# An antibody Fv against a Sphingomonas DUF6894 family protein

The starting design was an antibody Fv that sat across a helix of its target, a DUF6894 family protein from Sphingomonas, and reached onto the neighbouring strands and loops. All structures and effects on binding described here were computed from predicted interfaces, not measured.

Target sequence: MSRYYFHREGAGDTSDPAGAELPDDGAVREWAKREALILGIEQIRQQGRLVLGSRVTVTDEDGAEVARVCVGDAIEVHE

Starting design: VH: QVQLLESGGGLVQPGGSLRLSCAASGFTFDYLVSSWVRQAPGKGLEWVSGIDEILDEIYYADSVKGRFTISRDNSKNTLYLQMNSLRAEDTAVYYCARRDLSLLSPERKDYWGQGTLVTVSS VL: QSVLTQPPSASGTPGQRVTISCSGSSSDVWFYGVSWYQQLPGTAPKLLIYKNDQRPSGVPDRFSGSKSGTSASLAISGLQSEDEADYYCSALENPFAEMVFGGGTKLTVL

Predicted starting complex, target first:
């Protein structure tokens, strides 16, 4: 269990100063994907559009980036 | 103002069925975690079932698996709990809750209804 | 199968500080931190604390939370008669889809 900090970047930046304790890199990536999906949903609802290059980044206690998920990579678009 | 209102509770015999509804009104976010939580008379809170609407995943407490079914109707902004094969130990006030558990929300949104009573007795 | 253990009751006098404990059976129960709920008689639970020590808007700062190891604590300073209620600690057992509640603590204001 280590503490990680989640940040929205690229379209109105937001951070969670409390962070979350997570057991491993897989959990970090799954949470980052979930947060990126939420970011995309909010963009559609508020603006009627997606900013695909906006993203969720995750840093460790030392401030090092350990994960990054763009909205464009979190969604699937079908015909 | 977001409000949640449960309905569908009542008196039912063991082995019977009820369907609970939880209607949401006001400004709402459809990507919340939706839950049913019950409280037997004079007892504590017990989680029953939930839907994670972002990941499209449904979960049940072991005590209700196979008997209860959670669902929702997005066109009506309503959460349901179908309760079959009811037992005396299912007697409780049933609350619906809708919660924004995003790690990045600047404020936790945590909405609860006022509850609906289910009584299972002969 | 996580279990959260709370004392069944607590008491204090107006103006005093009271604490309510919550013990987890394993550190995995604190994956998303601890939440605390207040339940006034005849009403639905109300969120007081989430992520161990965060207060939602509208919750007075005399309510505070902390966590250490497998234990968590709710503190109420400046105790008031309207604080008489049941208090539940809560945690998530799956990412955040399954809730676990403690048995509850009945707080009496003397």
């Amino acid at each position: 269990m280590s503490r990680y900090y989640f940040h929205r970047e690229g379209a109105g930046d937001t951070s969670d100063p409390a962070g979350a304790e997570l057991p491993d890199d897989g959990a970090v990536r799954e949470w980052a994907k979930r947060e990126a999906l939420i970011l995309g949903i909010e963009q559609i609802r508020q603006q009627g559009r997606l900013v695909l290059g906006s993203r969720v980044t995750v840093t460790d206690e030392d401030g090092a980036e350990v994960a990054r998920v763009c909205v464009g990579d979190a969604i699937e678009v079908h015909e | 103002q977001v409000q949640l209102l449960e309905s569908g509770g009542g008196l039912v015999q063991p082995g019977g069925s009820l369907r609970l509804s939880c209607a949401a009104s006001g400004f709402t976010f459809d990507y919340l975690v939706s839950s049913w939580v019950r409280q037997a008379p004079g007892k504590g809170l017990e989680w029953v079932s939930g839907i994670d609407e972002i990941l499209d995943e449904i979960y049940y407490a072991d005590s209700v698996k196979g008997r209860f079914t959670i669902s929702r109707d997005n066109s009506k902004n309503t959460l349901y709990l179908q309760m079959n094969s009811l037992r005396a130990e299912d007697t409780a006030v049933y609350y619906c809750a809708r919660r924004d558990l995003s790690l990045l929300s600047p404020e936790r949104k945590d909405y609860w209804g006022q509850g609906t009573l289910v009584t299972v007795s002969s | 199968q996580s279990v959260l253990t709370q004392p069944p009751s607590a008491s204090g006098t107006p103006g005093q500080r009271v604490t309510i404990s919550c013990s987890g059976s394993s550190s995995d129960v604190w994956f998303y931190g601890v939440s605390w709920y207040q339940q006034l008689p005849g009403t639905a639970p109300k969120l007081l604390i989430y992520k161990n020590d965060q207060r939602p808007s509208g919750v007075p700062d005399r309510f505070s939370g902390s966590k250490s190891g497998t234990s968590a604590s709710l503190a109420i300073s400046g105790l008031q008669s309207e604080d008489e209620a049941d208090y539940y600690c809560s945690a998530l057992e799956n990412p955040f889809a399954e809730m676990v509640f403690g048995g509850g603590t009945k707080l009496t204001v003397l």

Numbering is sequential along each chain. Binder residues are marked VH or VL, and unmarked residues belong to the target.

CDR-H3 lay in the middle, with VH L103 against target F6, A20 and W31, VH L104 beside it, and VH S102 hydrogen bonded to target E35. Along the helix, VH D52 paired with target R34, VH I54 covered L37 and I38, and VH Y31 met I41. VL Y32 and VL F96 leaned on target W31, VL F31 lay near L22 and P23, and VL K51 formed a salt bridge with D16.

## Around target W31 and F6

Trial 1 made the replacement VL Y32L in CDR-L1, and the modelled interaction got stronger. Leucine rested on target W31 just as tyrosine had, while VH Y31 picked up a contact with E42. A smaller, nonpolar side chain may fit more comfortably beside the indole, although the contacts alone did not show why. This became the running best.

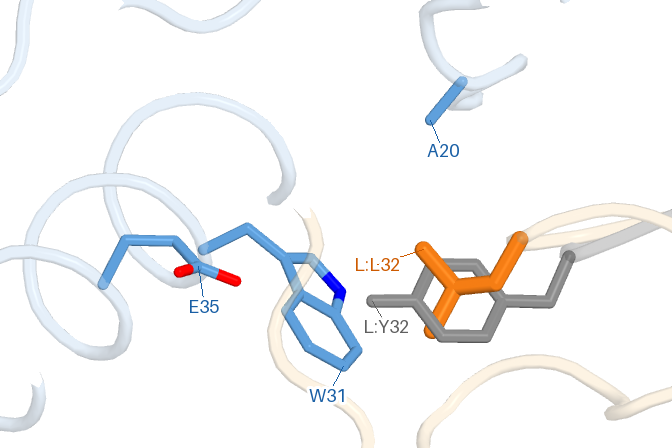
VL Y32L, with the old side chain in gray, the new one in orange, and target A20, W31 and E35 in blue. Only one of the repeated predictions is pictured each time, with dashes for its possible hydrogen bonds; some don't hold up in repeat predictions, and the text doesn't count them.

In trial 2, VH L104F in CDR-H3 gave a better predicted binder. Phenylalanine kept leucine's contacts with target F6, R8, S15 and E35 and exchanged D16 for H7. Nearby, VH L103 took over D16 and VH L101 settled against W31. The broad ring probably filled the space between strand and helix more completely, and it was carried forward.

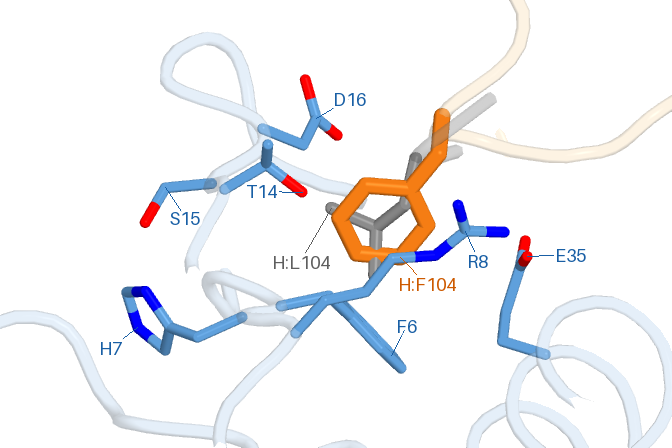
VH L104F among target F6, H7, R8, T14, S15, D16 and E35.

Trial 3, VL F31Y in CDR-L1, left predicted binding about the same. Phenylalanine had touched target L22, P23 and W31, whereas tyrosine reached only P23. The site seemed to tolerate a hydroxyl without profiting from it, so phenylalanine stayed.

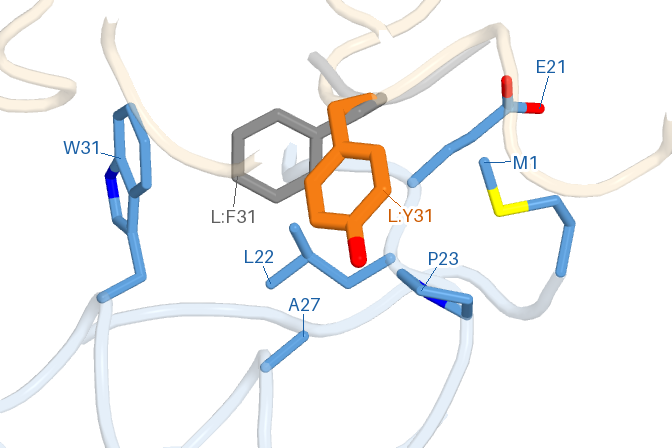
VL F31Y beside target M1, E21, L22, P23, A27 and W31.

With VL P95D in CDR-L3, trial 4 was predicted to bind more weakly. Proline had only grazed target A27 and W31, and aspartate made no lasting contact. Since so little surface was lost, proline may have mattered mainly by holding the loop in shape next to VL F96. It was retained.

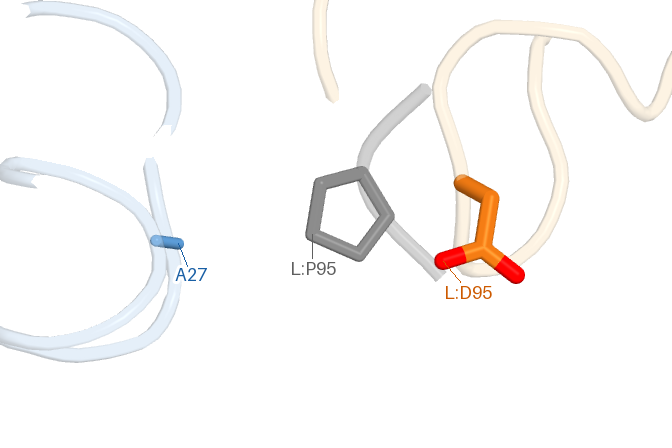
VL P95D near target A27.

## The helix and its flanks

Trial 5 introduced VH D30G in CDR-H1, which was predicted to destabilize the complex. Aspartate had been in marginal contact with target R45, and glycine lost even that. CDR-H3 also shifted, with VH L101 leaving W31 and VH L103 leaving D16 and A20. Lost attraction to the arginine or a looser backbone could have been responsible, and the replacement was dropped.

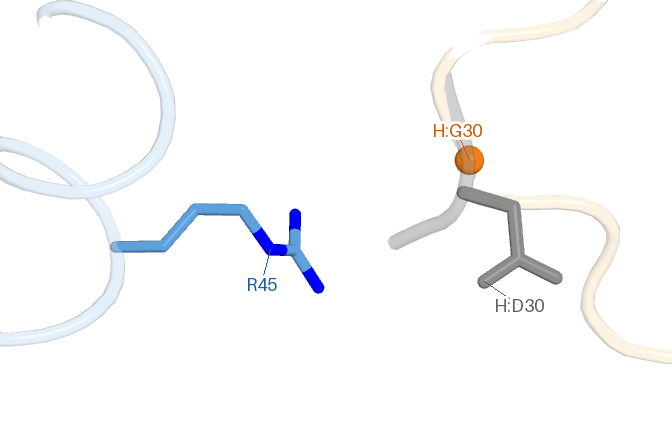
VH D30G near target R45.

Trial 6 put tyrosine back in CDR-L1 with VL L32Y, and the modelled interaction got much weaker. Both residues lay against target W31, but with tyrosine present VH L101 lost W31 and VH L103 lost A20. This agreed with trial 1 and suggested that the larger ring crowded CDR-H3 around the tryptophan. Leucine stayed.

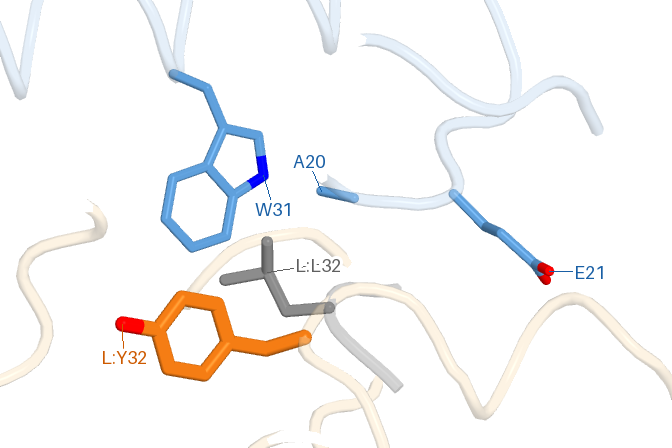
VL L32Y with target A20, E21 and W31.

The CDR-H3 replacement VH S102N, in trial 7, made a poorer predicted binder. Serine had hydrogen bonded to target E35; asparagine bonded to E42 instead and leaned on I38, which VH Y31 no longer touched. The short hydroxyl side chain apparently held the loop at a better place on the helix, and it was kept.

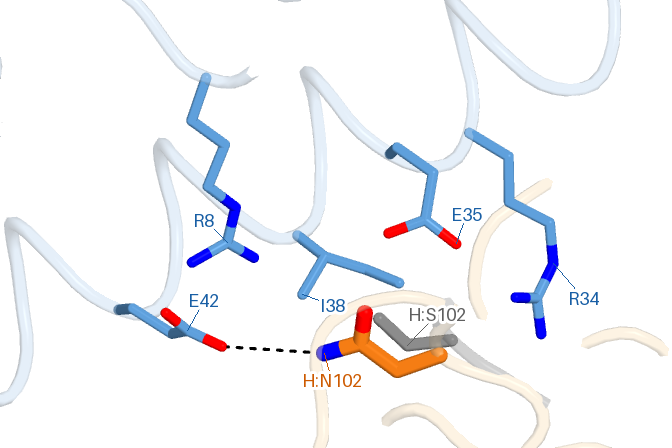
VH S102N with target R8, R34, E35, I38 and E42.

Trial 8 tested VH Y31D in CDR-H1, with no appreciable change in predicted binding. Tyrosine's packing against target I38, I41 and E42 gave way to a salt bridge with R45. The charge pair plausibly made up for the lost nonpolar surface, but the running best kept its tyrosine.

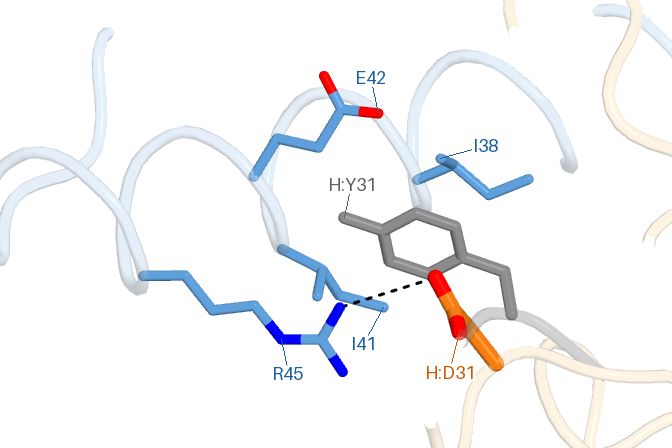
VH Y31D alongside target I38, I41, E42 and R45.

Trial 9 combined VH I54V in CDR-H2, VH F104L in CDR-H3 and VL W30F in CDR-L1, and was predicted to bind worse. Valine preserved the contacts with target R34, L37 and I38, and VL F30 skimmed M1 and E21 as tryptophan had. VH L104 gained D16 but lost H7 and E35. Trial 2 made that leucine the likeliest cause, though the replacements were not separated here. None was kept.

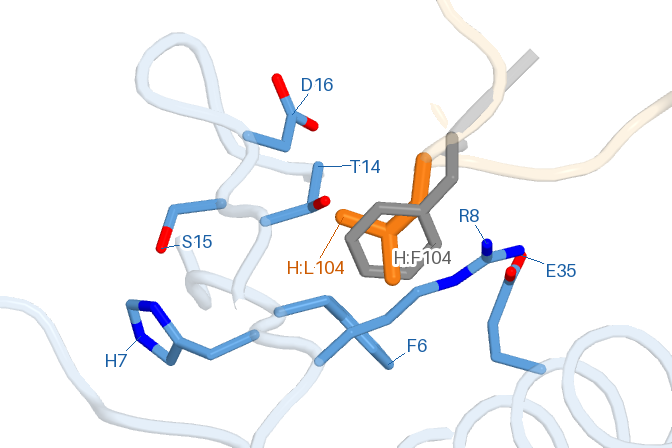
VH F104L among target F6, H7, R8, T14, S15, D16 and E35.

## The charged rim

In trial 10, VL K51H in CDR-L2 was predicted to bind about as well as the running best. The salt bridge to target D16 disappeared and histidine only brushed G19, but VL N52 gained a hydrogen bond to E21. One polar contact may have offset the other. Lysine remained.

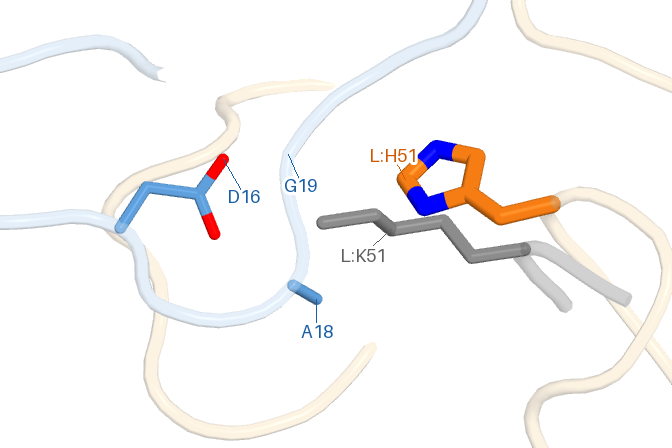
VL K51H near target D16, A18 and G19.

Trial 11 lengthened an acid in CDR-H2 with VH D52E, and the modelled interaction weakened. Glutamate lay against target R34 and formed a salt bridge with it, as aspartate had, so the contacts did not explain the result. The extra methylene may have been awkward to accommodate, and aspartate was retained.

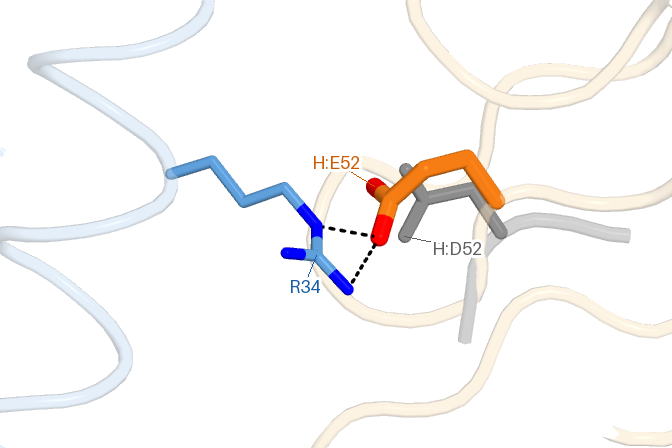
VH D52E beside target R34.

Trial 12 brought together VH L55D in CDR-H2, VL W30G in CDR-L1 and VL N94E in CDR-L3, and the design was predicted to bind more tightly. VH D55 gave up leucine's packing on target E30 and R34. VL G30 remained at the fringe of M1 and E21, and VL E94 just reached A27, where asparagine had made no steady contact.

Elsewhere, VH E57 no longer sat close to the like-charged target E30, and VL N52 gained a hydrogen bond to E21. Less repulsion and a better polar fit could explain the gain, but no single replacement could be credited. All three entered the running best.

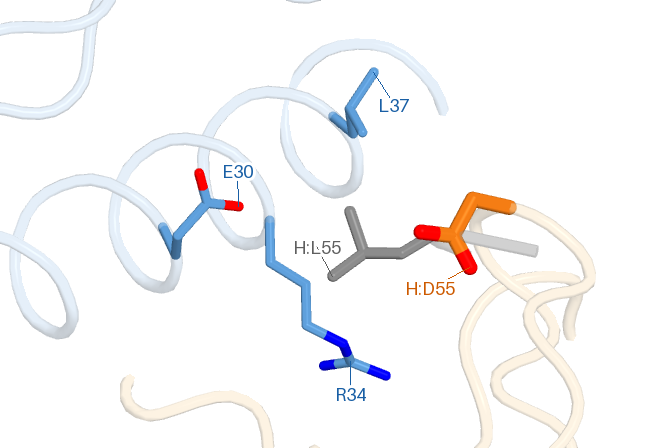
VH L55D with target E30, R34 and L37.

## CDR-H3 and its neighbours

Trial 13 placed an acid in CDR-H3 with VH F104D, giving a far poorer predicted binder. Phenylalanine had lain among target F6, H7, R8, S15 and E35, whereas the variant could not be placed reliably on the target. Aspartate presumably removed that packing while bringing negative charge close to E35 and D16. It was discarded.

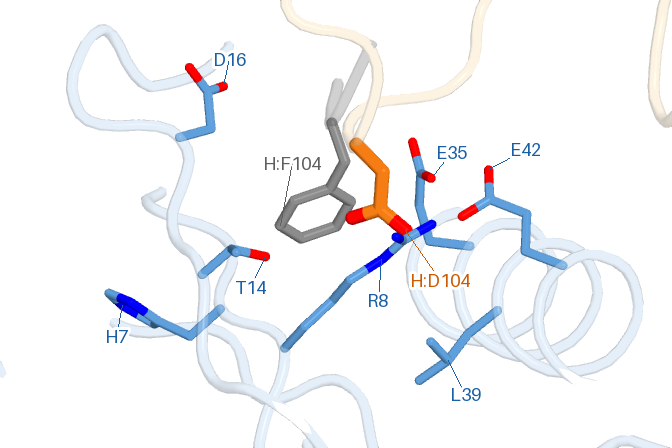
VH F104D, laid onto the earlier design's pose, with target H7, R8, T14, D16, E35, L39 and E42.

In trial 14, VH L101K in the same loop was predicted to destabilize the complex severely. Leucine had rested on target W31, and with lysine no dependable binding arrangement emerged. A positive charge would probably be ill suited to a nonpolar contact so near target R34. Leucine stayed.

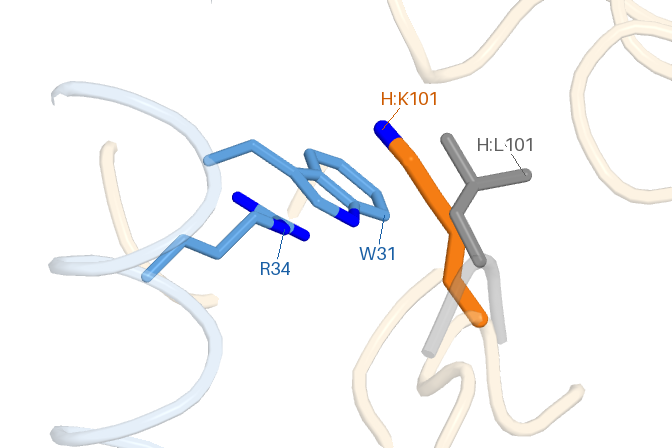
VH L101K with target W31 and R34.

Trial 15 joined VH F104L with the CDR-L1 replacements VL G30F and VL L32Y, and was predicted to bind much more weakly. VH L104 retained phenylalanine's partners and added target D16, while VL F30 found no steady partner. VL Y32 touched L22 and P23 but lost leucine's contact with W31 and its backbone hydrogen bond to E21, and VL F31 slipped off L22 and W31. The disturbed CDR-L1 echoed the cost of tyrosine in trial 6, though the other replacements may have contributed. The running best was unchanged.

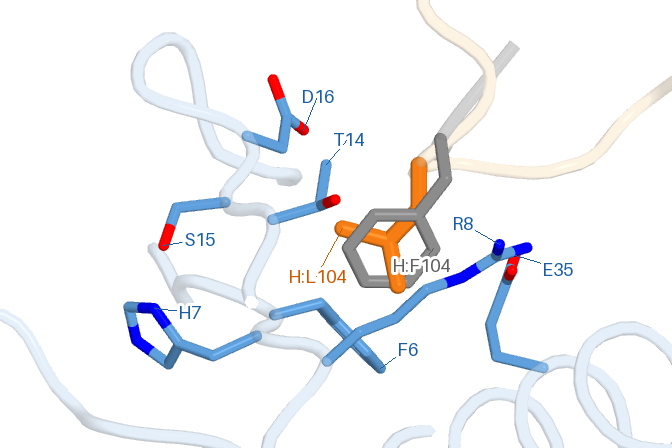
VH F104L with target F6, H7, R8, T14, S15, D16 and E35.

For trial 16, VH Y31R in CDR-H1 accompanied VH S102Y and VH F104L, and the modelled interaction became far weaker. The placement was too uncertain to read new contacts. Arginine might have been repelled by target R45, tyrosine might have been too bulky for serine's place at E35, and leucine had already fared worse than phenylalanine. Their shares could not be separated, and none was kept.

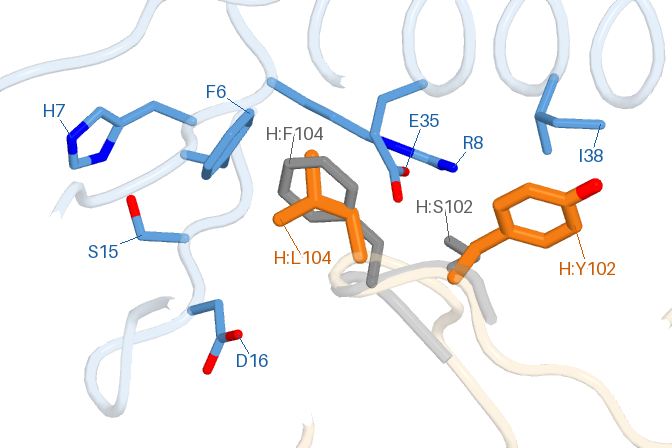
VH F104L and VH S102Y with target F6, H7, R8, S15, D16, E35 and I38.

Trial 17 added a hydroxyl with VH F104Y, and the design was predicted to bind far worse. Tyrosine left all of phenylalanine's partners and lay against target T14 instead, while VL L32 and VL N52 lost their hydrogen bonds to E21. The site apparently lacked room or a partner for the hydroxyl, and displacing the ring seemed to disturb VL as well. Phenylalanine was retained.

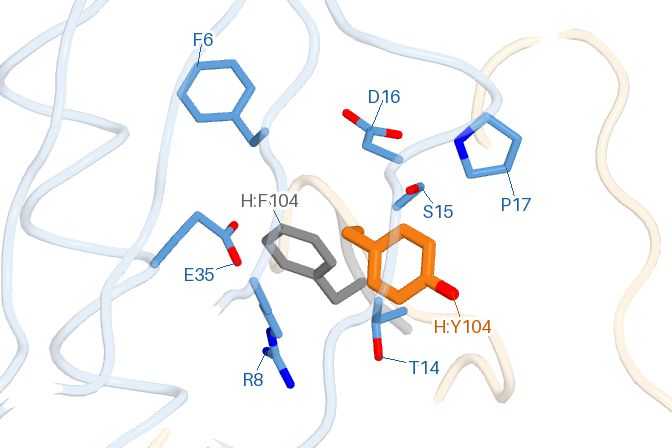
VH F104Y with target F6, R8, T14, S15, D16, P17 and E35.

Trial 18 combined VH F29S and VH D30E in CDR-H1 with VH L101F in CDR-H3, producing a much poorer predicted binder. Serine lost a glancing contact with target R45, while glutamate preserved the salt bridge to it. VH F101 still touched W31 and gained a backbone hydrogen bond to R34, but VH Y31 lost its own bond to R34, and VH L103 left D16 and A20. A phenylalanine at VH 29 usually supports CDR-H1 from within, so its removal may have mattered, as may the added bulk at VH 101. The set was dropped.

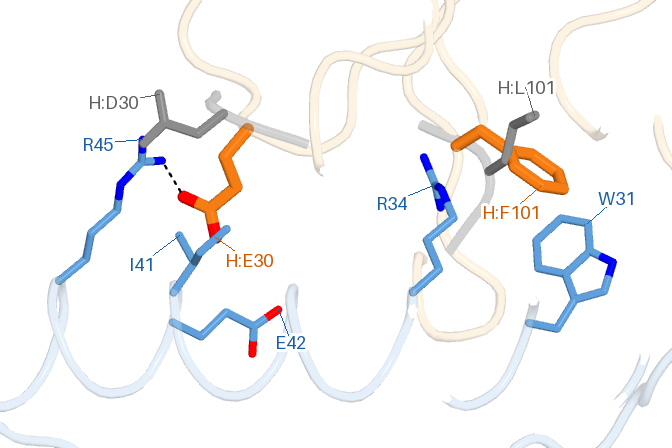
VH L101F and VH D30E with target W31, R34, I41, E42 and R45.

## The whole interface

The best design overall came from trial 12 and carried VH L55D, VH L104F, VL W30G, VL Y32L and VL N94E. It was predicted to bind far better than the starting design, with a confidently modelled interface.

Final design: VH: QVQLLESGGGLVQPGGSLRLSCAASGFTFDYLVSSWVRQAPGKGLEWVSGIDEIDDEIYYADSVKGRFTISRDNSKNTLYLQMNSLRAEDTAVYYCARRDLSLFSPERKDYWGQGTLVTVSS VL: QSVLTQPPSASGTPGQRVTISCSGSSSDVGFLGVSWYQQLPGTAPKLLIYKNDQRPSGVPDRFSGSKSGTSASLAISGLQSEDEADYYCSALEEPFAEMVFGGGTKLTVL

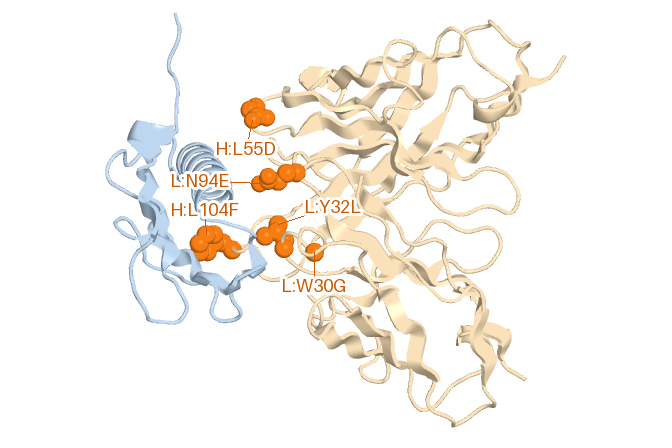
The final complex, with the target in pale blue, the binder in pale orange and side chains that differ from the start as orange spheres.

The predictions favored a closely fitted nonpolar centre: phenylalanine at VH 104 against target F6, H7 and R8, and leucines at VH 101 and VL 32 around W31. VH L103 and VL F96 also packed there, though neither was varied. Around this centre they favored short polar side chains, with VH S102 for target E35, VH D52 for R34 and VH D30 for R45, along with proline at VL 95. VH 31, VL 31 and VL 51 each tolerated an alternative.

The choices to avoid, by these predictions, were aspartate, tyrosine or a return to leucine at VH 104, lysine at VH 101, tyrosine at VL 32, longer side chains at VH 52 and VH 102, and possibly an acid held close to target E30.